The target was a nuclear transport factor 2 family protein from Planctomycetota, or possibly one domain of it: MTTVEIEEFAEILIQHARDPAVCASDMLFKSRGPTGKRWRASALGGSPEAFAKAIVPDIVDRVMFYLLHAIDDGLLKLSFTASNGKTVDLATETDGLAGWYMGSEGWRASYAKERFVDDFADLK

The starting design was a minibinder of 74 residues: MSLEELIKKILEENLDPFKPKRVKELKKKAKEEFTEEIYEKVKKVLSDFIKENPKKKYIAYSILFLLEKVLVED

Co-folded model of the target and the binder:
């Protein structure tokens, strides 16, 4: 079936990335922060489909954030082998994968082709 | 200690804001103190930190993201 090591990876993925993202997303509708405000405004002003489309990027980005934070925190010790053949330890090559992903002028801004919302634009 | 002061402490001491103890402290302060005015002051603190420490901007983004989670209304 699977090894105890793969099961540990799976448990961390579920408990420290997947479930925190679901929990955080469930609570966003009531949040006083900018995402919660946008969700409530969208719910009041649109069809069910329009609302669903508005929240998809925020939910996806929460999943990505918690996954990258689990790597940053050392819970998932992962490496990446780039196309040039070099391998890097993901936890030690930046000052924070999650922050670079979610931050203004970060990886979403640099590489995303699909919509996202930059709630942190004023921070520069 | 106020919410603004707690955030300054986290930044100055390079503390992990996602530690359970820290999250509980932030939730408590946010529940007691949070207003739109305080949120703007927090954003100003984070913005100033980013300008002074551009290599540490991920911490500021992480704190704002965490505040979204801890600002949930009952």
């Amino acid at each position: 079936m699977t090894t105890v090591e793969i099961e540990e990876f799976a448990e961390i993925l579920i408990q420290h990335a997947r479930d925190p993202a679901v929990c955080a997303s469930d609570m966003l509708f009531k949040s006083r922060g900018p995402t919660g405000k946008r969700w409530r405004a969208s719910a009041l002003g649109g069809s069910p489909e329009a609302f669903a489309k508005a929240i998809v990027p925020d939910i996806v980005d929460r999943v990505m954030f918690y996954l990258l934070h689990a790597i940053d925190d050392g819970l998932l010790k992962l490496s990446f082998t780039a196309s040039n053949g070099k391998t890097v330890d993901l936890a030690t090559e930046t000052d924070g994968l999650a922050g670079w992903y979610m931050g203004s002028e970060g990886w979403r801004a640099s590489y995303a082709k699909e919509r996202f919302v930059d709630d942190f634009a004023d921070l520069k | 200690m106020s919410l603004e002061e707690l955030i300054k402490k986290i930044l100055e001491e390079n503390l992990d804001p996602f530690k359970p103890k820290r999250v509980k402290e932030l939730k408590k302060k946010a529940k007691e103190e949070f207003t739109e005015e305080i949120y703007e002051k927090v954003k100003k603190v984070l913005s100033d930190f980013i300008k002074e420490n551009p290599k540490k901007k991920y911490i500021a983004y992480s704190i704002l993201f965490l505040l979204e989670k801890v600002l949930v209304e009952d």

The site on the target comprised a helix–loop–helix stretch from A24 to K37, a helical face bearing R62, F65, Y66 and H69, a glycine-rich segment from D95 to S104, and a terminal loop from F120 to K124. All structures and binding outcomes described here were computed, and none was measured experimentally. Each variant was made by changing the binder that was then the running best, initially the starting design.

The change E73D shortened an acidic residue in the binder's C-terminal loop. No contacts could be assigned to E73, because the starting design had no reliable placement on the target. The modeled complex suggested that E73D left binding essentially unchanged, and it was not kept. D73 formed a salt bridge with target R32, which was apparently too little to improve the design on its own.

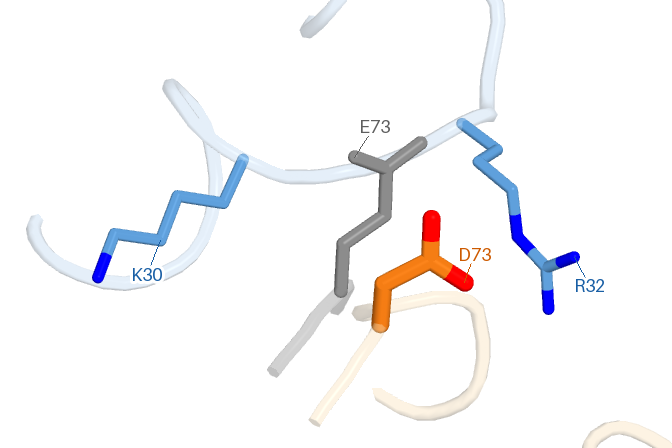
Binder change E73D, with the old side chain in gray, the new one in orange, and target K30 and R32 in blue. Only one of the repeated predictions is pictured each time, with dashes for its possible hydrogen bonds; the text counts only contacts that most of the models share.

The variant D16T+F65Y altered a loop residue and a helix 4 residue of the binder, neither of which had defined contacts. Predicted binding stayed level, and the starting design remained the running best. T16 only grazed target D95 and G96, while Y65 lay against target R62, F65, M102 and F120. The effects of the two changes could not be separated.

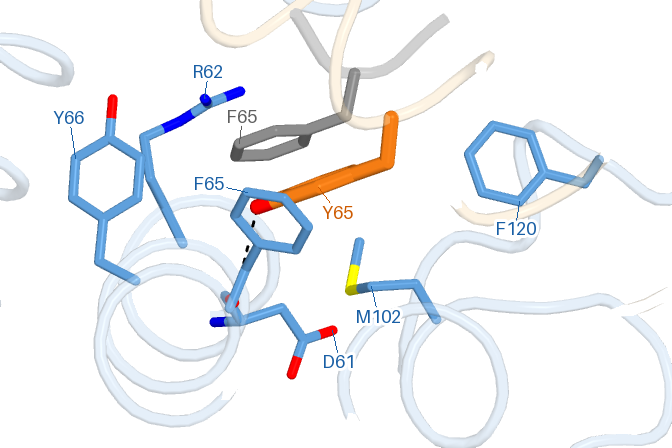
Binder change F65Y with target R62, F65, Y66, M102 and F120.

E68F replaced a helix 4 glutamate, also without assignable contacts, with an aromatic residue. In the model, this variant seemed to bind less strongly than the running best, and it was discarded. Its placement on the target was still uncertain, so no contact could explain the decline.

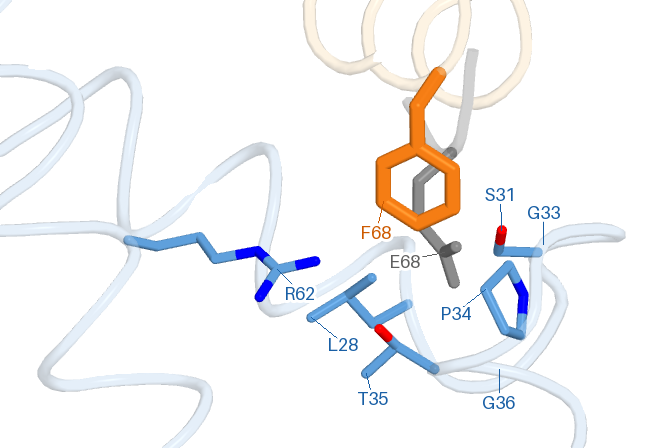
Binder change E68F with target L28, S31, P34, T35 and R62.

Y58A removed a large ring from helix 4, at a position whose partners were likewise undefined. The modeled complex suggested that Y58A tightened binding, and the variant became the running best. A58 sat against target D95, G96, G99 and W100, and its backbone formed a hydrogen bond with D95. Glycines leave the target's main chain exposed, and a methyl group probably allowed a close approach that tyrosine had obstructed.

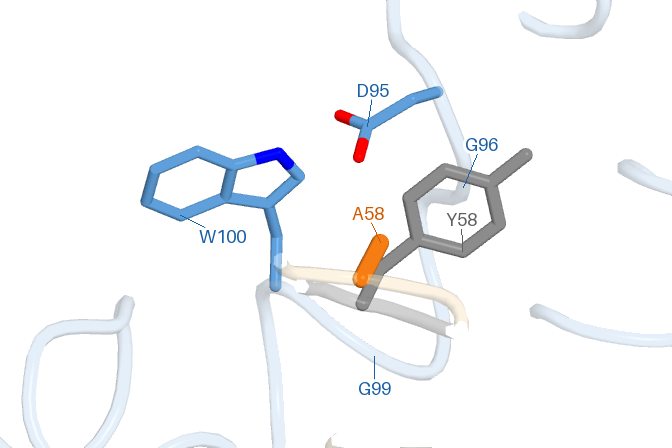
Binder change Y58A with target D95, G96, G99 and W100.

V72L enlarged a residue just beyond helix 4 that had touched target M27, K30 and S31. Predicted binding dropped, and valine was retained. L72 reached target L28 but left K30. Binder L71 also lost its contact and main-chain hydrogen bond with target R32, and binder S62 parted from target F65. The longer side chain may have displaced this end of the binder.

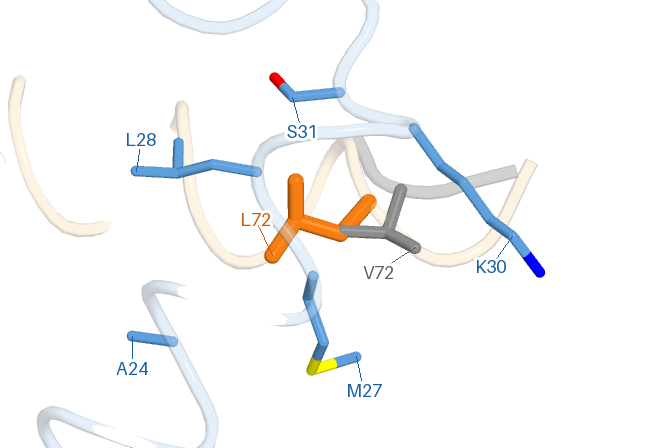
Binder change V72L with target M27, L28, K30 and S31.

S62Q lengthened a helix 4 residue that had contacted only target F65. The variant was predicted to bind more strongly than the running best, so S62Q was carried forward with Y58A. Q62 still touched target F65, extended to A98 and G99, and formed a hydrogen bond with the G99 backbone. Elsewhere, binder S47 met target L123 and binder Y61 met target S104, although binder K57 lost a salt bridge with target E105 and binder L71 no longer rested on target R32. Glutamine probably had the reach to engage exposed main chain that serine could not.

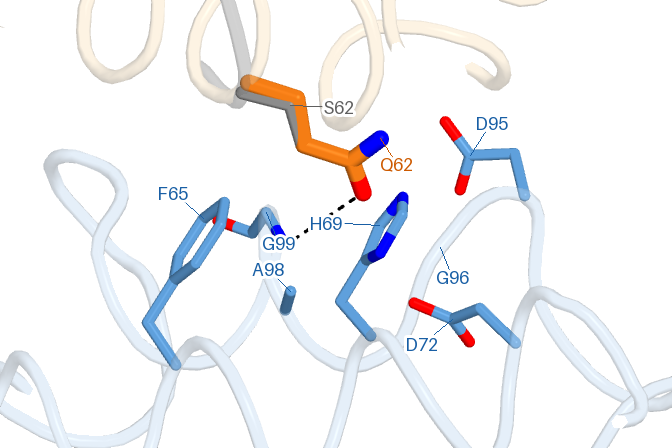
Binder change S62Q with target F65, H69, A98 and G99.

E68D shortened the binder's glutamate at position 68 while preserving its charge. E68 now lay among target L28, S31, G33 and T35, with hydrogen bonds to S31, T35 and the backbone of T35 and G36. The modeled complex suggested that E68D loosened binding, and it was not adopted. D68 kept the bonds to target S31 and the T35 side chain and gained a salt bridge with R62, but no longer bonded to the backbone of T35 and G36. Backbone amides at the start of a helix are good partners for a carboxylate, and aspartate was probably too short to reach them.

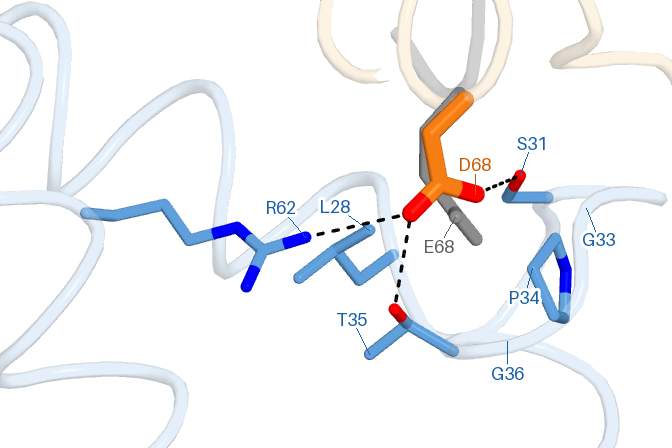
Binder change E68D with target S31, T35, G36 and R62.

V72L was then applied to the binder carrying Y58A+S62Q, in which V72 still touched target M27, K30 and S31. Computed binding dropped, leaving the running best in place. L72 retained only target M27, although binder E68 gained contact with target P34. Leucine had lost target K30 in both backgrounds, suggesting that the compact, branched valine fitted this surface better.

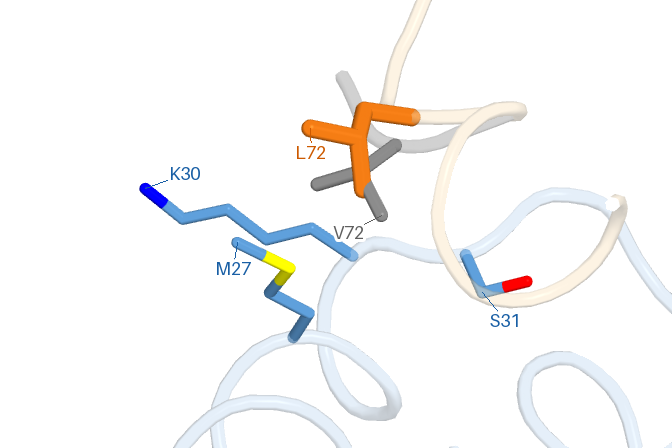
Binder change V72L with target M27, K30 and S31.

F65M+E73D combined changes in helix 4 and the C-terminal loop. Binder F65 had rested on target R62, F65, Y66 and M102, while binder E73 had touched target R32 and shared a main-chain hydrogen bond with K30. In the model, the variant seemed to bind more strongly than the running best, and both changes were kept. M65 exchanged target Y66 for F120, and D73 added a salt bridge with target R32. Binder E68 gained contact with target P34 but lost its bond to G36. A more adaptable nonpolar side chain, the added charge pair, or both may have helped, but neither change was tested alone in this background.

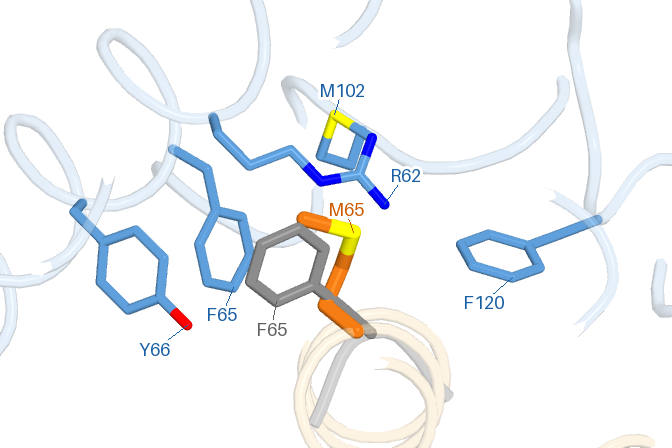
Binder change F65M with target R62, F65, Y66, M102 and F120.

F34Y added a hydroxyl to a binder loop residue that had leaned on target R32. The modeled complex suggested looser binding, and the change was dropped. Y34 kept that contact and gained a hydrogen bond to the R32 backbone, while target M27 lost contact with binder V72 and gained it with binder K69. These shifts did not clearly explain the result.

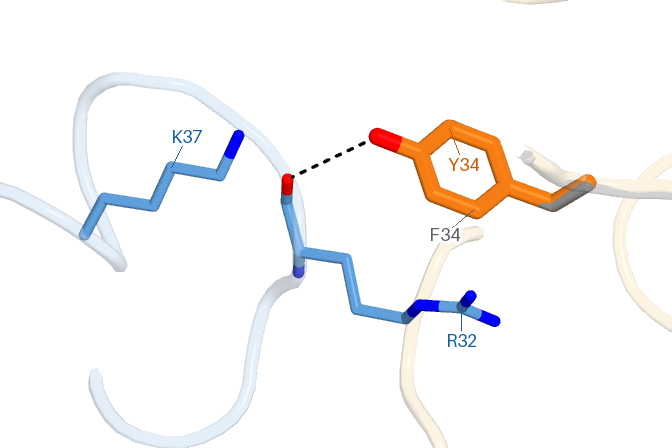
Binder change F34Y with target R32 and K37.

E68G removed a side chain that had touched target L28, G33, P34, T35 and F120, formed hydrogen bonds with S31 and T35, and lain near the like charge of D119. Predicted binding dropped sharply, and glutamate was retained. G68 kept only the bond from its backbone to target S31. Any relief of repulsion was apparently far outweighed by the lost packing and hydrogen bonds, and glycine may also have destabilized helix 4.

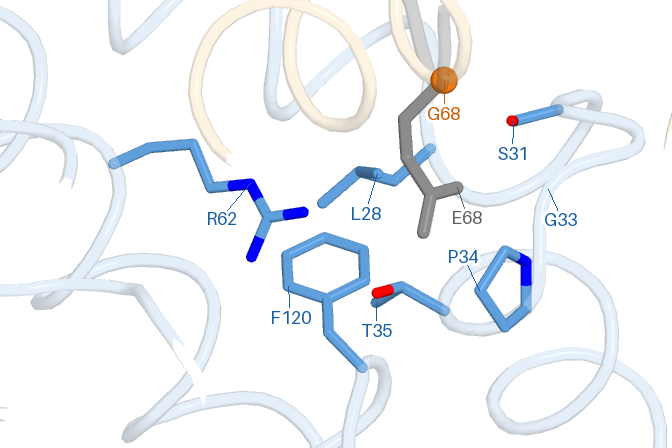
Binder change E68G with target L28, S31, G33, P34, T35 and F120.

M65Y placed an aromatic ring where the binder's methionine had touched target R62, F65, M102 and F120. The variant was predicted to bind far less strongly than the running best and was rejected. Y65 traded target F120 for Y66, recreating the contacts of the earlier phenylalanine. A rigid ring with a polar tip may have fitted this largely nonpolar patch poorly, though the contacts alone did not explain so large a loss. Tyrosine had shown no evident cost in D16T+F65Y, perhaps because the starting design had no settled interface to disturb.

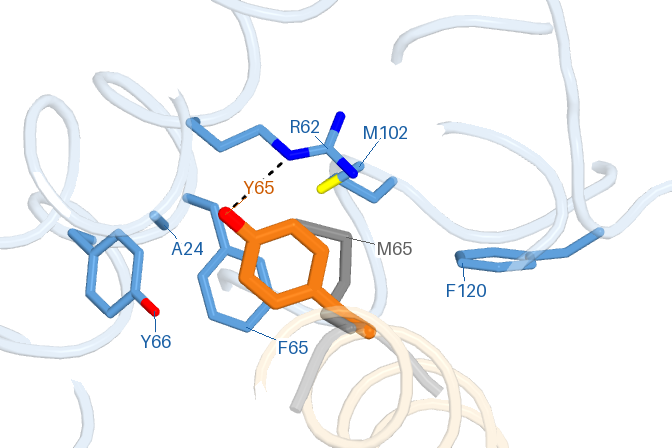
Binder change M65Y with target R62, F65, Y66, M102 and F120.

K19S replaced a binder loop lysine that had made no consistent contact with the target. The modeled complex suggested that K19S tightened binding, and it joined the running best. S19 had no stable target partner either. However, the backbone of binder F34 gained a hydrogen bond to target R32, binder S47 exchanged its contact with target L123 for a bond to the K124 backbone, and binder K69 met target M27. Binder D16 also no longer lay near the like charge of target D73. The benefit was presumably indirect, perhaps arising from a shift in the loop.

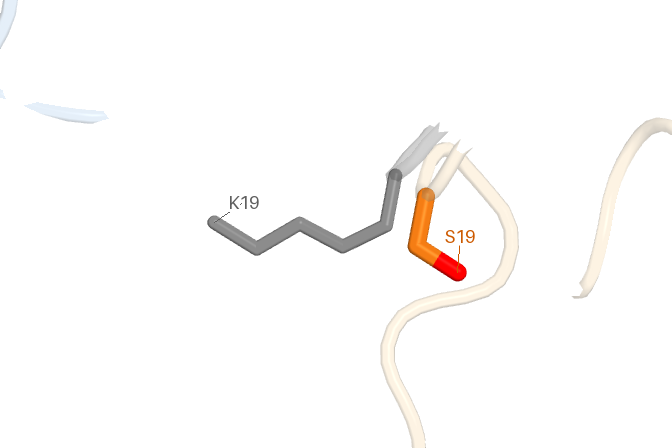
Binder change K19S, with no target residue near enough to be drawn.

K43R altered a helix 3 lysine that had formed a salt bridge with target D122 and touched L123. Predicted binding dropped, so lysine was kept. R43 preserved the salt bridge and bonded to the backbone of target D119, but lost L123. Binder S47 shifted from target K124 to L123, and binder Y61 lost its own contact with that leucine. The bulkier guanidinium group may have rearranged the target's terminal loop unfavorably.

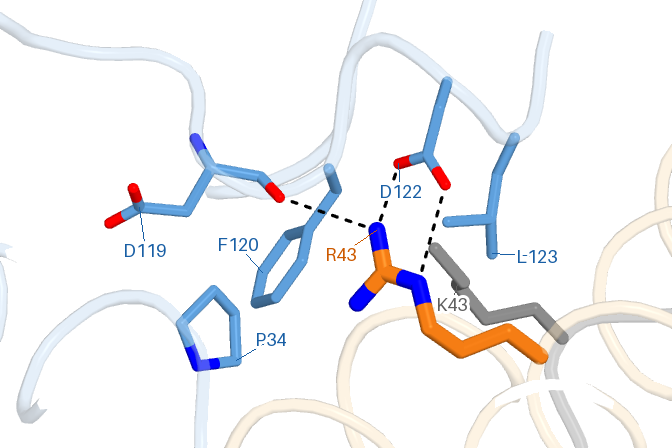
Binder change K43R with target D119, F120, D122 and L123.

F34Y was revisited in the binder containing K19S, where F34 both touched target R32 and bonded to it through its own backbone. In the model, the variant seemed to bind less strongly than the running best, and it was set aside. Y34 stayed against target R32 and bonded to that residue's backbone, but the original hydrogen bond disappeared. In neither background did the hydroxyl's new bond bring a predicted benefit, possibly because it did not repay the cost of shedding water.

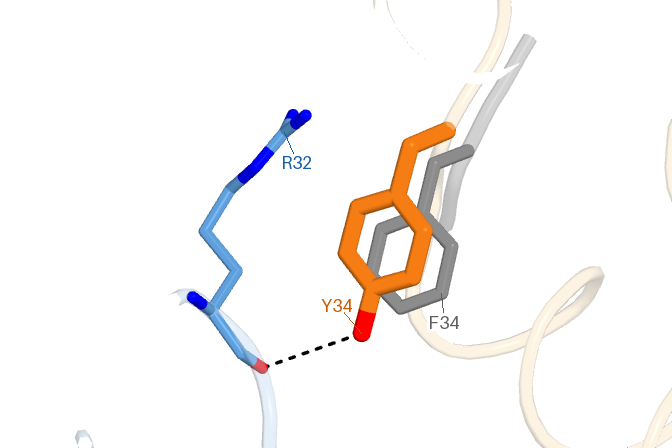
Binder change F34Y with target R32.

K43I put a branched, nonpolar residue in place of the lysine that had paired with target D122 and touched L123. The modeled complex suggested that K43I loosened binding, and it was not carried forward. I43 merely rested against target D122, while binder S47 lost its packing against target K124 and binder E68 lost a hydrogen bond to target S31. Together with K43R, this implied that both the charge and the slender shape of lysine mattered.

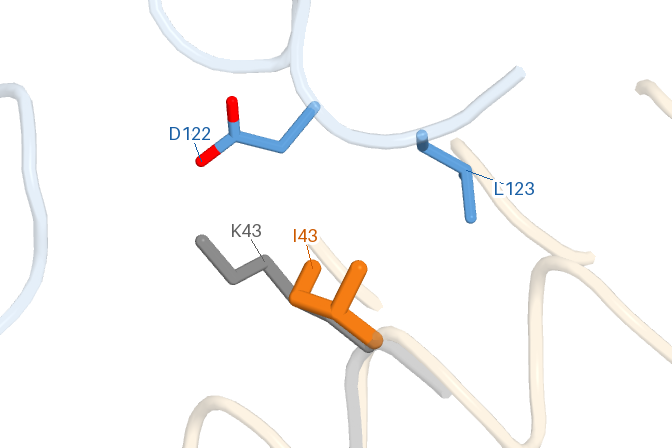
Binder change K43I with target D122 and L123.

E68D was also tested in this background, where E68 had touched target L28, G33, P34 and T35 and bonded to S31, T35 and the T35 backbone. Computed binding dropped steeply, and the running best was unchanged. D68 again gained a salt bridge with target R62, but lost the T35 backbone bond and the packing along G33, P34 and T35. Binder S47 also parted from target K124. As before, side-chain length appeared to matter more than an added charge pair.

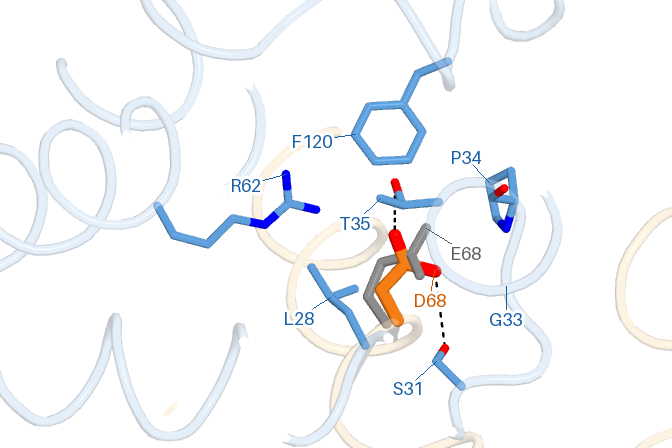
Binder change E68D with target L28, S31, P34, T35 and R62.

The best design overall carried K19S+Y58A+S62Q+F65M+E73D, had a confidently modeled interface, and was predicted to bind far better than the starting design. Its sequence was: MSLEELIKKILEENLDPFSPKRVKELKKKAKEEFTEEIYEKVKKVLSDFIKENPKKKAIAYQILMLLEKVLVDD

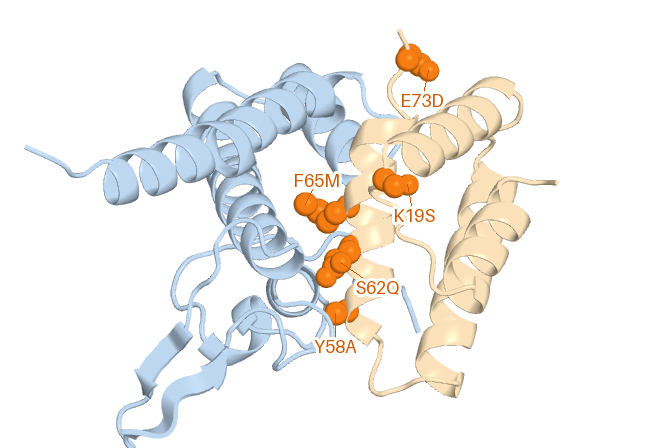
The whole final complex, with the target in pale blue, the binder in pale orange, and side chains that differ from the start as orange spheres.

Taken together, the predictions favored an interface carried mainly by binder helix 4. They favored a small residue at position 58, against the target's glycine-rich segment, and a long polar one at 62, able to reach the backbone of target G99. Flexible, nonpolar methionine suited position 65, although it was introduced only together with D73, whose salt bridge with target R32 did not persist in the final model. Position 68 called for glutamate, long enough to bond with both target S31 and the T35 backbone. Binder Y61 and L64 covered target F120 and L123, and binder F18 touched target F65 and H69, but these positions were never varied.

Around that helix, the predictions favored valine at binder position 72, phenylalanine at 34 beside target R32, lysine at 43 facing target D122 and, indirectly, serine at 19. They disfavored tyrosine at 34, 58 or 65, leucine at 72, arginine or isoleucine at 43, and every replacement tried at 68. An added hydrogen bond or salt bridge often failed to improve predicted binding when it came at the expense of an existing close fit.